# Substitutions in a nanobody against a bacterial toxin

The target is a toxin from Gammaproteobacteria, possibly one domain of a larger protein. Every structure and binding change described here is computed, with none measured experimentally.

Target sequence: MPVRPIRLSPAAATDLRKIRQYTVEQWGLEQWLRYSDELDRRFEQLSKNPALGPVRDEIRPSLRSVPMGSHIVWYRMRVEDLEIVRVLHATMDPKMRL

Starting nanobody: EVQLVESGGGVVQPGGSLRLSCVASRIFRFIRKTAWYRQTPGNQRDWLATIDQDGTATYADSVKGRFTVSRDNAKNTVYLQMNSLRPEDTALYYCRDQLFEYWGQGTLVTVSS

Structure prediction before any mutation:
Amino acid sequence: MPVRPIRLSPAAATDLRKIRQYTVEQWGLEQWLRYSDELDRRFEQLSKNPALGPVRDEIRPSLRSVPMGSHIVWYRMRVEDLEIVRVLHATMDPKMRL
Amino acid sequence: EVQLVESGGGVVQPGGSLRLSCVASRIFRFIRKTAWYRQTPGNQRDWLATIDQDGTATYADSVKGRFTVSRDNAKNTVYLQMNSLRPEDTALYYCRDQLFEYWGQGTLVTVSS
Repeated sequence: MPVRPIRLSPAAATDLRKIRQYTVEQWGLEQWLRYSDELDRRFEQLSKNPALGPVRDEIRPSLRSVPMGSHIVWYRMRVEDLEIVRVLHATMDPKMRL
Repeated sequence: EVQLVESGGGVVQPGGSLRLSCVASRIFRFIRKTAWYRQTPGNQRDWLATIDQDGTATYADSVKGRFTVSRDNAKNTVYLQMNSLRPEDTALYYCRDQLFEYWGQGTLVTVSS
């Protein structure tokens, strides 16, 4: 099965920088490195199986989501890649943030 | 601690070529935009080239036409091919992750006869 490259939206890049900043500030660099390993593994799963997360049409057409730790990865499948749209804390309302 | 490792530096004669490698681990494998810089003693690091996730590359005027950046996603590696090397290319060469702004430790390139 072809592996889709992952593209990170500008908003998702900002989300990840904020997650790193908060994680390092609260729990230190080592906890961030462990969390980032989990994130990398989830992105690898999505690259190999873009349909892993259920469709969330009630939020945005064709949007999908998968949990990752305390966050939810919001993404969509495109013809040539998989776009990470946002990485939001699980307590956030996606309708307000997407 | 360091998530990027440069290699491939060495001593080469003027007009020669080198290929540098930047191997990323952990979080850089699938979500990265990588840039190459170089630094001579007493100076700031100079940007050389950037390659994004889909392989689109940009170059500083000083190296355009001589240096080529490329990526191999299967090996999680970004390369800098340096051709027609000159003594002024002697420097410590770094790769940098643009997302989280991590730097590697650098690899030394010396161009001398």

Residues are numbered sequentially along each chain, without an antibody numbering scheme.

In the binder's CDR1, Arg26 lies against target Leu33 and forms a salt bridge with Asp37, while Arg29 pairs with Glu44. Binder Ile27, Phe30 and Ile31 add packing. In CDR2, Asp54 pairs with target Arg7, and in CDR3, Leu99 and Phe100 rest on the helix carrying target Arg17. The starting design is the current lead until a variant improves on it.

## Phe100Gly

Set against the current lead, the Phe100Gly variant is a much weaker predicted binder. The CDR3 phenylalanine packs against target Leu16, Arg17, Arg20 and Trp32, and its backbone hydrogen-bonds to Arg20. Glycine removes the side chain, probably emptying this site, and the variant cannot be placed with confidence.

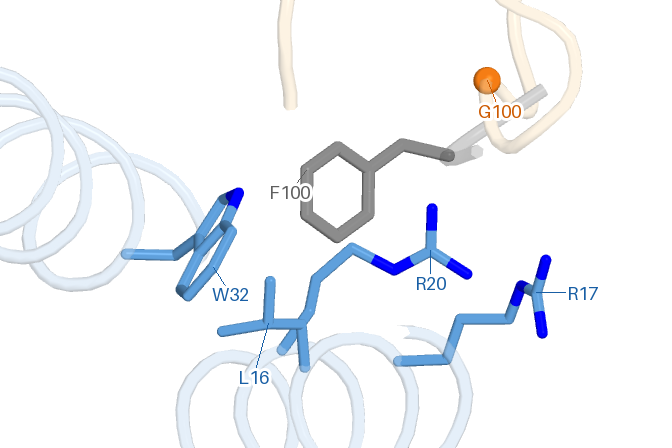
Phe100Gly laid onto the lead's pose, with the old side chain gray, the new residue orange, and target Leu16, Arg17, Arg20 and Trp32 blue. Each close-up shows one of several predicted models, with close polar atoms joined by dashes; only those that persist from model to model count as bonds in the text.

## Asp54Tyr

The short version for Asp54Tyr: likely worse binding. Tyrosine lacks the negative charge that pairs this CDR2 position with target Arg7. Losing that salt bridge is a plausible cause, though no reliable pose emerges.

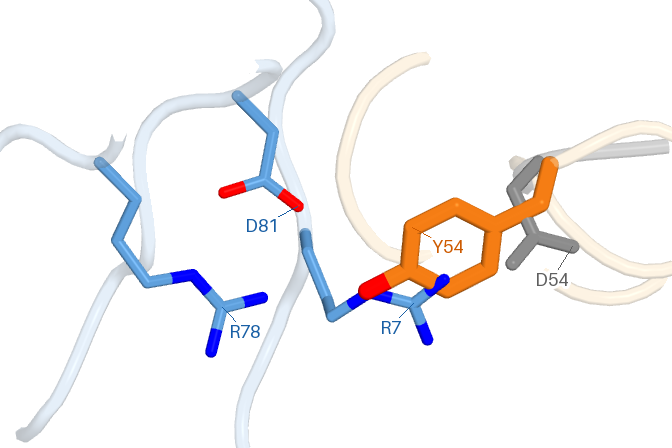
Asp54Tyr overlaid on the lead's pose, near target Arg7, Arg78 and Asp81.

## Ile27Tyr

With Ile27Tyr introduced, predicted affinity falls sharply. The CDR1 isoleucine rests on target Ser36, where a long aromatic side chain may not fit. The variant's placement is too uncertain to confirm this.

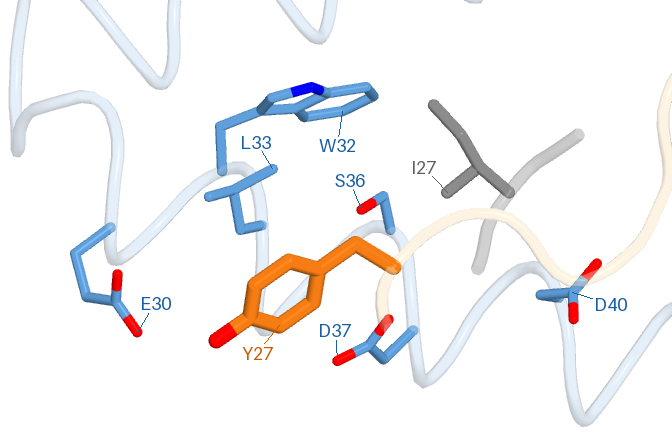
Ile27Tyr overlaid on the lead's pose, near target Leu33, Ser36 and Asp37.

## Phe30Asn

The Phe30Asn variant is a weaker binder than the lead in the model. The CDR1 ring packs against target Ile6 and Glu44, and a small polar amide probably cannot cover the same surface. No dependable binding arrangement is found.

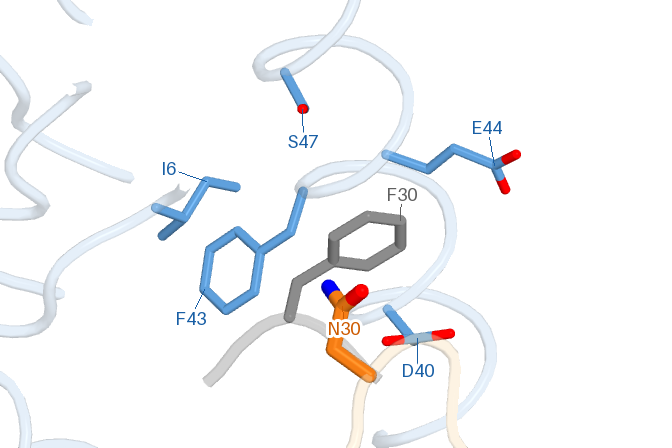
Phe30Asn overlaid on the lead's pose, near target Ile6, Phe43 and Glu44.

## Arg26Glu

For Arg26Glu, the forecast is far worse binding. The substitution reverses the charge of a CDR1 residue that touches target Leu33 and pairs with Asp37. Repulsion from that aspartate is a reasonable inference, although the new pose is unresolved.

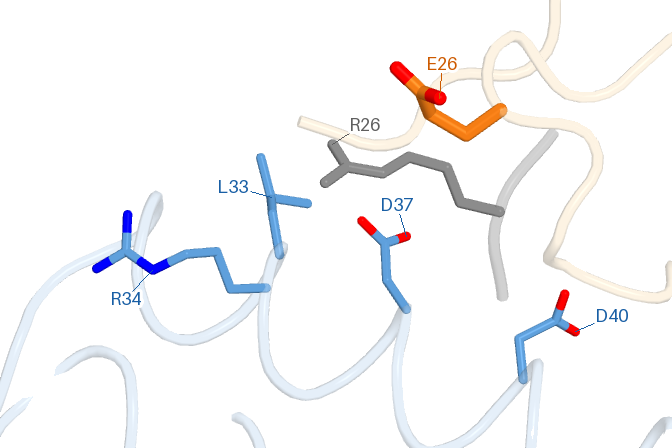
Arg26Glu overlaid on the lead's pose, near target Leu33, Asp37 and Asp40.

## Gln53Leu

Gln53Leu brings a large drop in computed affinity. This CDR2 glutamine only grazes target Ile6, Arg7 and Leu8, and the variant has no trustworthy pose. Leucine gives up a hydrogen-bonding amide, but such light contacts do not explain so large a loss.

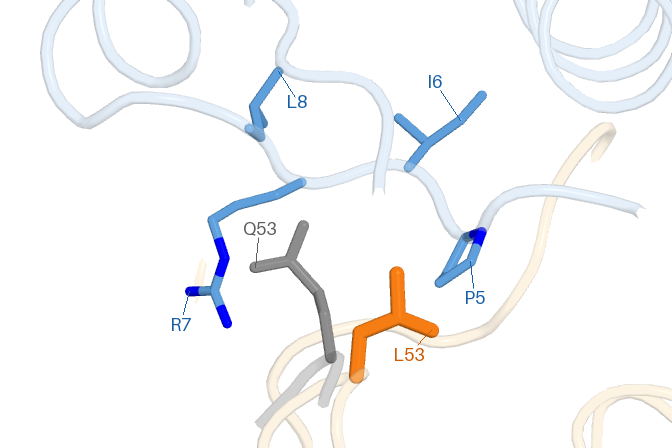
Gln53Leu overlaid on the lead's pose, near target Ile6, Arg7 and Leu8.

## Phe100Asn

Compared with the lead, the Phe100Asn variant is expected to bind much more weakly, and its position on the target is uncertain. A short polar side chain seems a poor replacement for a ring lying against target Leu16 and Trp32.

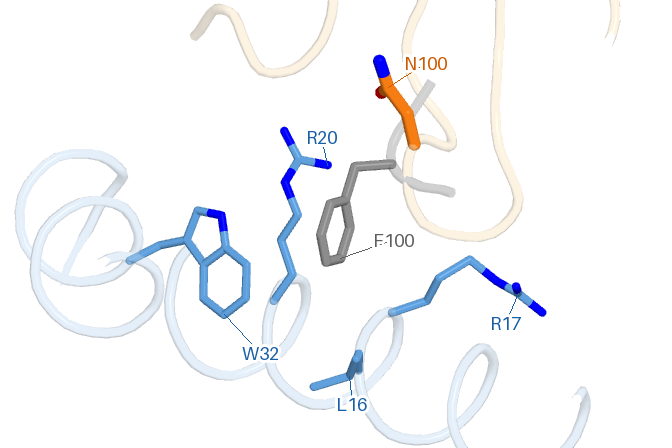
Phe100Asn with target Leu16, Arg17, Arg20 and Trp32.

## Leu99Arg

The verdict on Leu99Arg: likely far worse binding. The CDR3 leucine packs against target Leu8, Ala13 and Arg17, with a backbone hydrogen bond to Arg17. Arginine brings length and positive charge to a spot that appears to suit a compact hydrophobic group, and no convincing pose results.

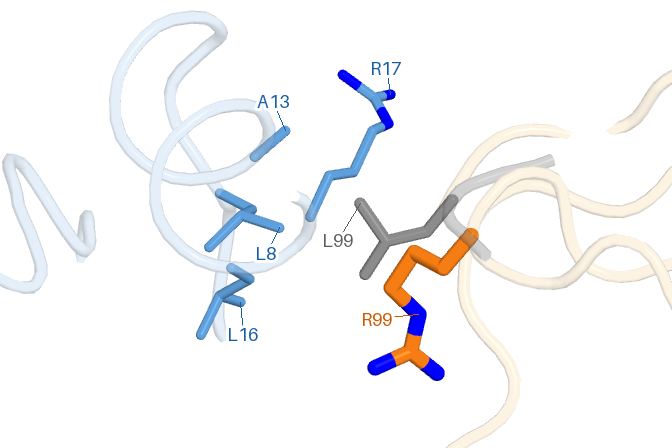
Leu99Arg overlaid on the lead's pose, near target Leu8, Ala13 and Arg17.

## Phe100Thr

With threonine at position 100, modelled affinity falls steeply and the complex is poorly defined. Threonine is short and branches close to the backbone, so it probably cannot span target Leu16, Arg20 and Trp32 as phenylalanine does.

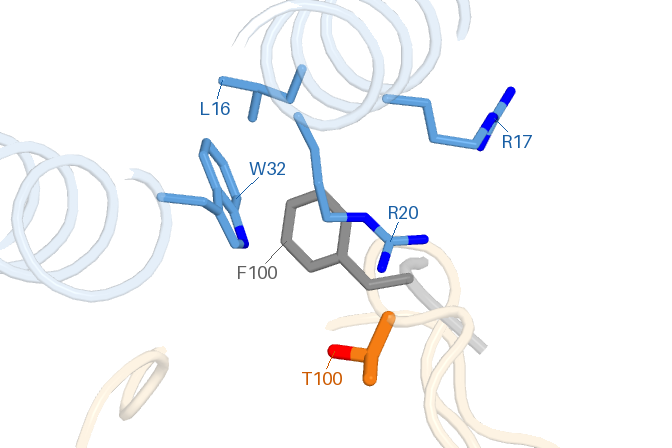
Phe100Thr with target Leu16, Arg17, Arg20 and Trp32.

## Leu99Trp

The Leu99Trp variant is a far weaker predicted binder than the lead and has no reliable placement. Tryptophan is hydrophobic but much bulkier than leucine, suggesting that space beside target Leu8 and Ala13 is limited.

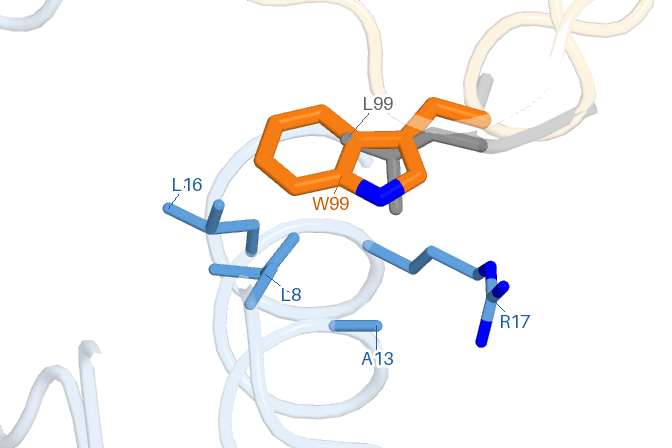
Leu99Trp overlaid on the lead's pose, near target Leu8, Ala13 and Leu16.

## Phe100Gln

In brief, Phe100Gln likely makes binding much worse. Glutamine reaches farther than asparagine, but still offers a polar tip where the lead presents a nonpolar face to target Leu16 and Trp32. Its pose also remains uncertain.

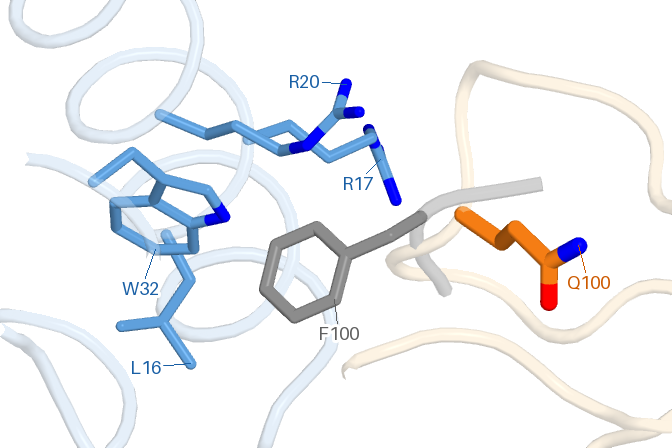
Phe100Gln with target Leu16, Arg17, Arg20 and Trp32.

## Phe100Trp

Introducing Phe100Trp lowers predicted affinity greatly and leaves no credible pose. Aromatic character alone is apparently not enough: the site lined by target Leu16, Arg17, Arg20 and Trp32 seems to match phenylalanine's size and shape.

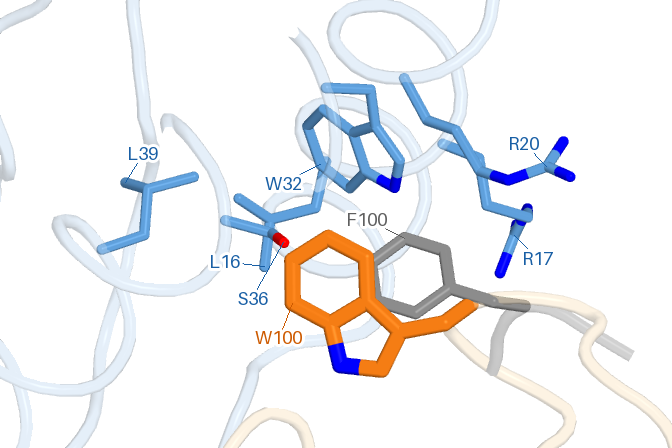
Phe100Trp with target Leu16, Arg20, Trp32 and Leu39.

## Arg32Tyr

Set against the lead, the Arg32Tyr variant is a stronger predicted binder. The CDR1 arginine makes no consistent target contact, whereas tyrosine packs against target Leu8 and Ala13, a nonpolar surface well suited to a ring.

Its neighbours also adjust. Binder Arg29 gains packing against target Asp40, Phe30 trades Glu44 for Leu8 and Phe43, and Ile31 loses Phe43. The gain plausibly reflects both the new ring and this repacking. The variant becomes the current lead.

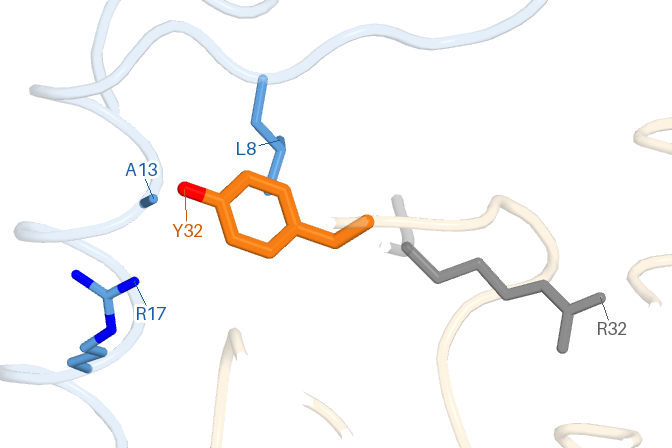
Arg32Tyr with target Leu8, Ala13 and Arg17.

## Leu99Ser

The outlook for Leu99Ser is far worse predicted binding than the new lead's. Serine keeps contact with target Ala13 but loses Leu8 and the backbone hydrogen bond to Arg17. Binder Gln98 also loses its backbone bond to Arg17, and binder Phe28 leaves target Phe43, although Tyr32 picks up target Pro10. Taken with the arginine and tryptophan variants, this suggests a need for a medium-sized hydrophobic residue.

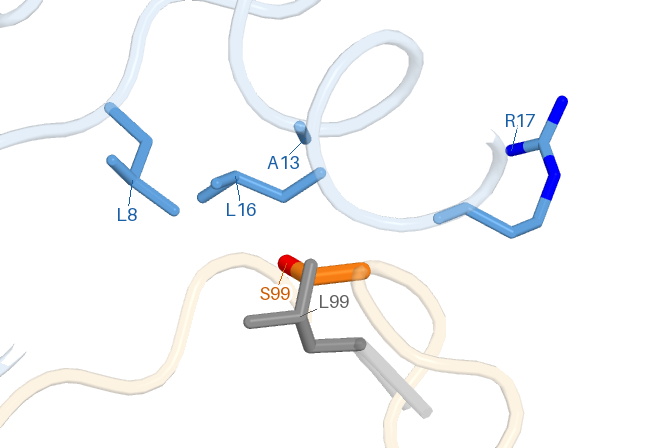
Leu99Ser with target Leu8, Ala13, Leu16 and Arg17.

## Phe30Tyr

With Phe30Tyr introduced, computed affinity holds about steady. The ring keeps target Ile6 and Phe43, loses Leu8, and gains packing and hydrogen bonds with Asp40, including its backbone. Binder Arg26 regains its salt bridge with target Asp37 and Ile27 touches Ser36 again, but binder Phe28 loses Leu39, Asp40 and Phe43. Gains and losses appear to cancel, and the lead keeps Phe30.

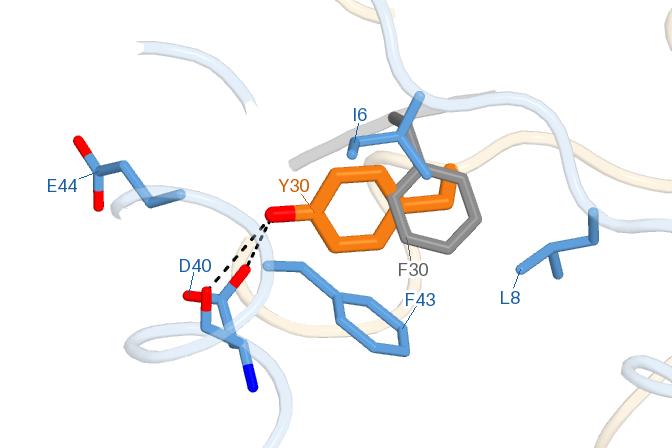
Phe30Tyr with target Ile6, Leu8, Asp40 and Phe43.

## Arg26Val

The Arg26Val variant is expected to bind more strongly than the lead. With Tyr32 present, Arg26 has no persistent target contact, and valine makes none either, so contacts do not explain the gain. An effect on the shape of CDR1 is possible. This variant, carrying Tyr32 and Val26, becomes the current lead.

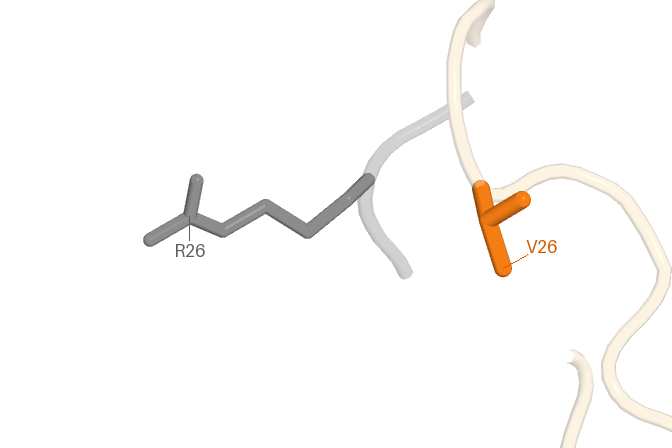
Arg26Val, with no target residue close enough to be drawn.

## Phe100Gln with Tyr32 and Val26

The short version for Phe100Gln on this lead: likely far worse binding. Phenylalanine still packs against target Leu16, Arg17, Arg20 and Trp32, and glutamine again yields no dependable pose. The CDR1 changes do not appear to relieve the need for this ring.

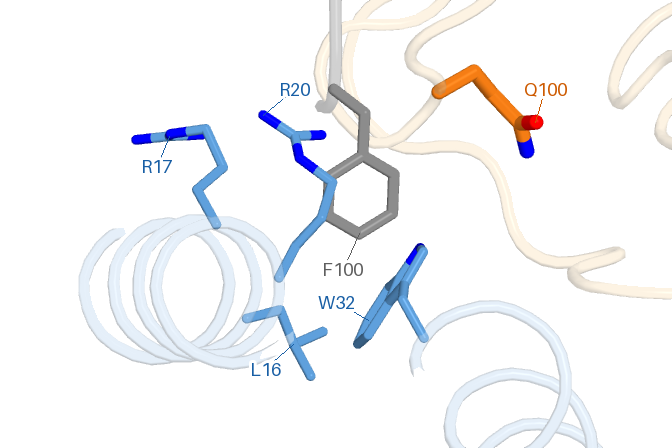
Phe100Gln with target Leu16, Arg17, Arg20 and Trp32.

## Asp54Ala

With Asp54Ala introduced, predicted affinity falls heavily. Aspartate forms a salt bridge with target Arg7 but also sits near the like-charged Asp81. Alanine removes both interactions and only brushes Arg7. Since tyrosine also lowers predicted affinity here, the salt bridge probably outweighs the repulsion.

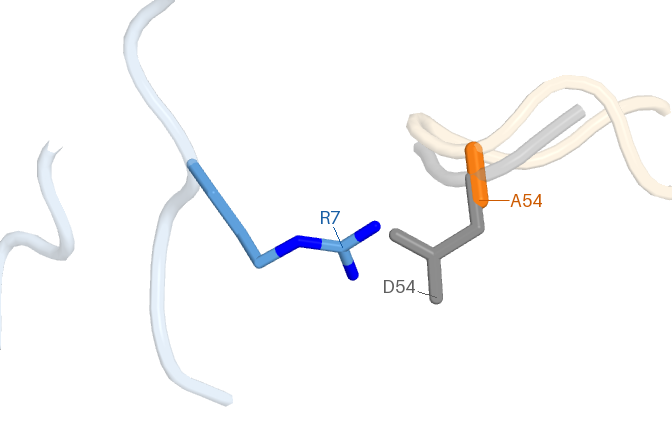
Asp54Ala with target Arg7.

## What this target wants from a binder

The best design carries Arg32Tyr and Arg26Val. It is predicted to bind far better than the starting nanobody, with moderate confidence in its modelled interface.

Final nanobody: EVQLVESGGGVVQPGGSLRLSCVASVIFRFIYKTAWYRQTPGNQRDWLATIDQDGTATYADSVKGRFTVSRDNAKNTVYLQMNSLRPEDTALYYCRDQLFEYWGQGTLVTVSS

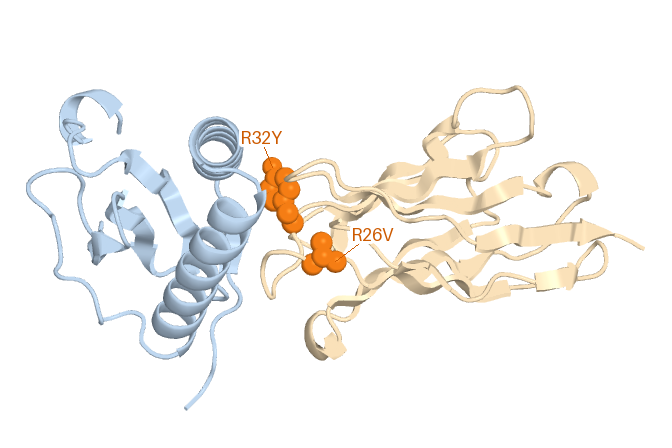
The final complex, with the target pale blue, the binder pale orange, and the side chains that differ from the start as orange spheres.

In CDR3, the predictions favor phenylalanine at position 100, against target Leu16, Arg17, Arg20 and Trp32, and leucine at 99, against Leu8 and Ala13. Every replacement tried at either position, whether smaller, more polar or bulkier, fares far worse.

In CDR1, they favor rings on the target's nonpolar surface: tyrosine at 32, and phenylalanine or tyrosine at 30. Binder Phe28 packs against target Leu16, Ser36, Asp40 and Phe43, and Arg29 pairs with Asp40, though neither was varied. Valine is preferred at 26, while glutamate there and tyrosine at 27 are best avoided.

In CDR2, the predictions favor keeping two polar residues: Asp54 for its salt bridge with target Arg7, and Gln53, which in the final model packs against Arg7 and hydrogen-bonds to the backbone of Leu8.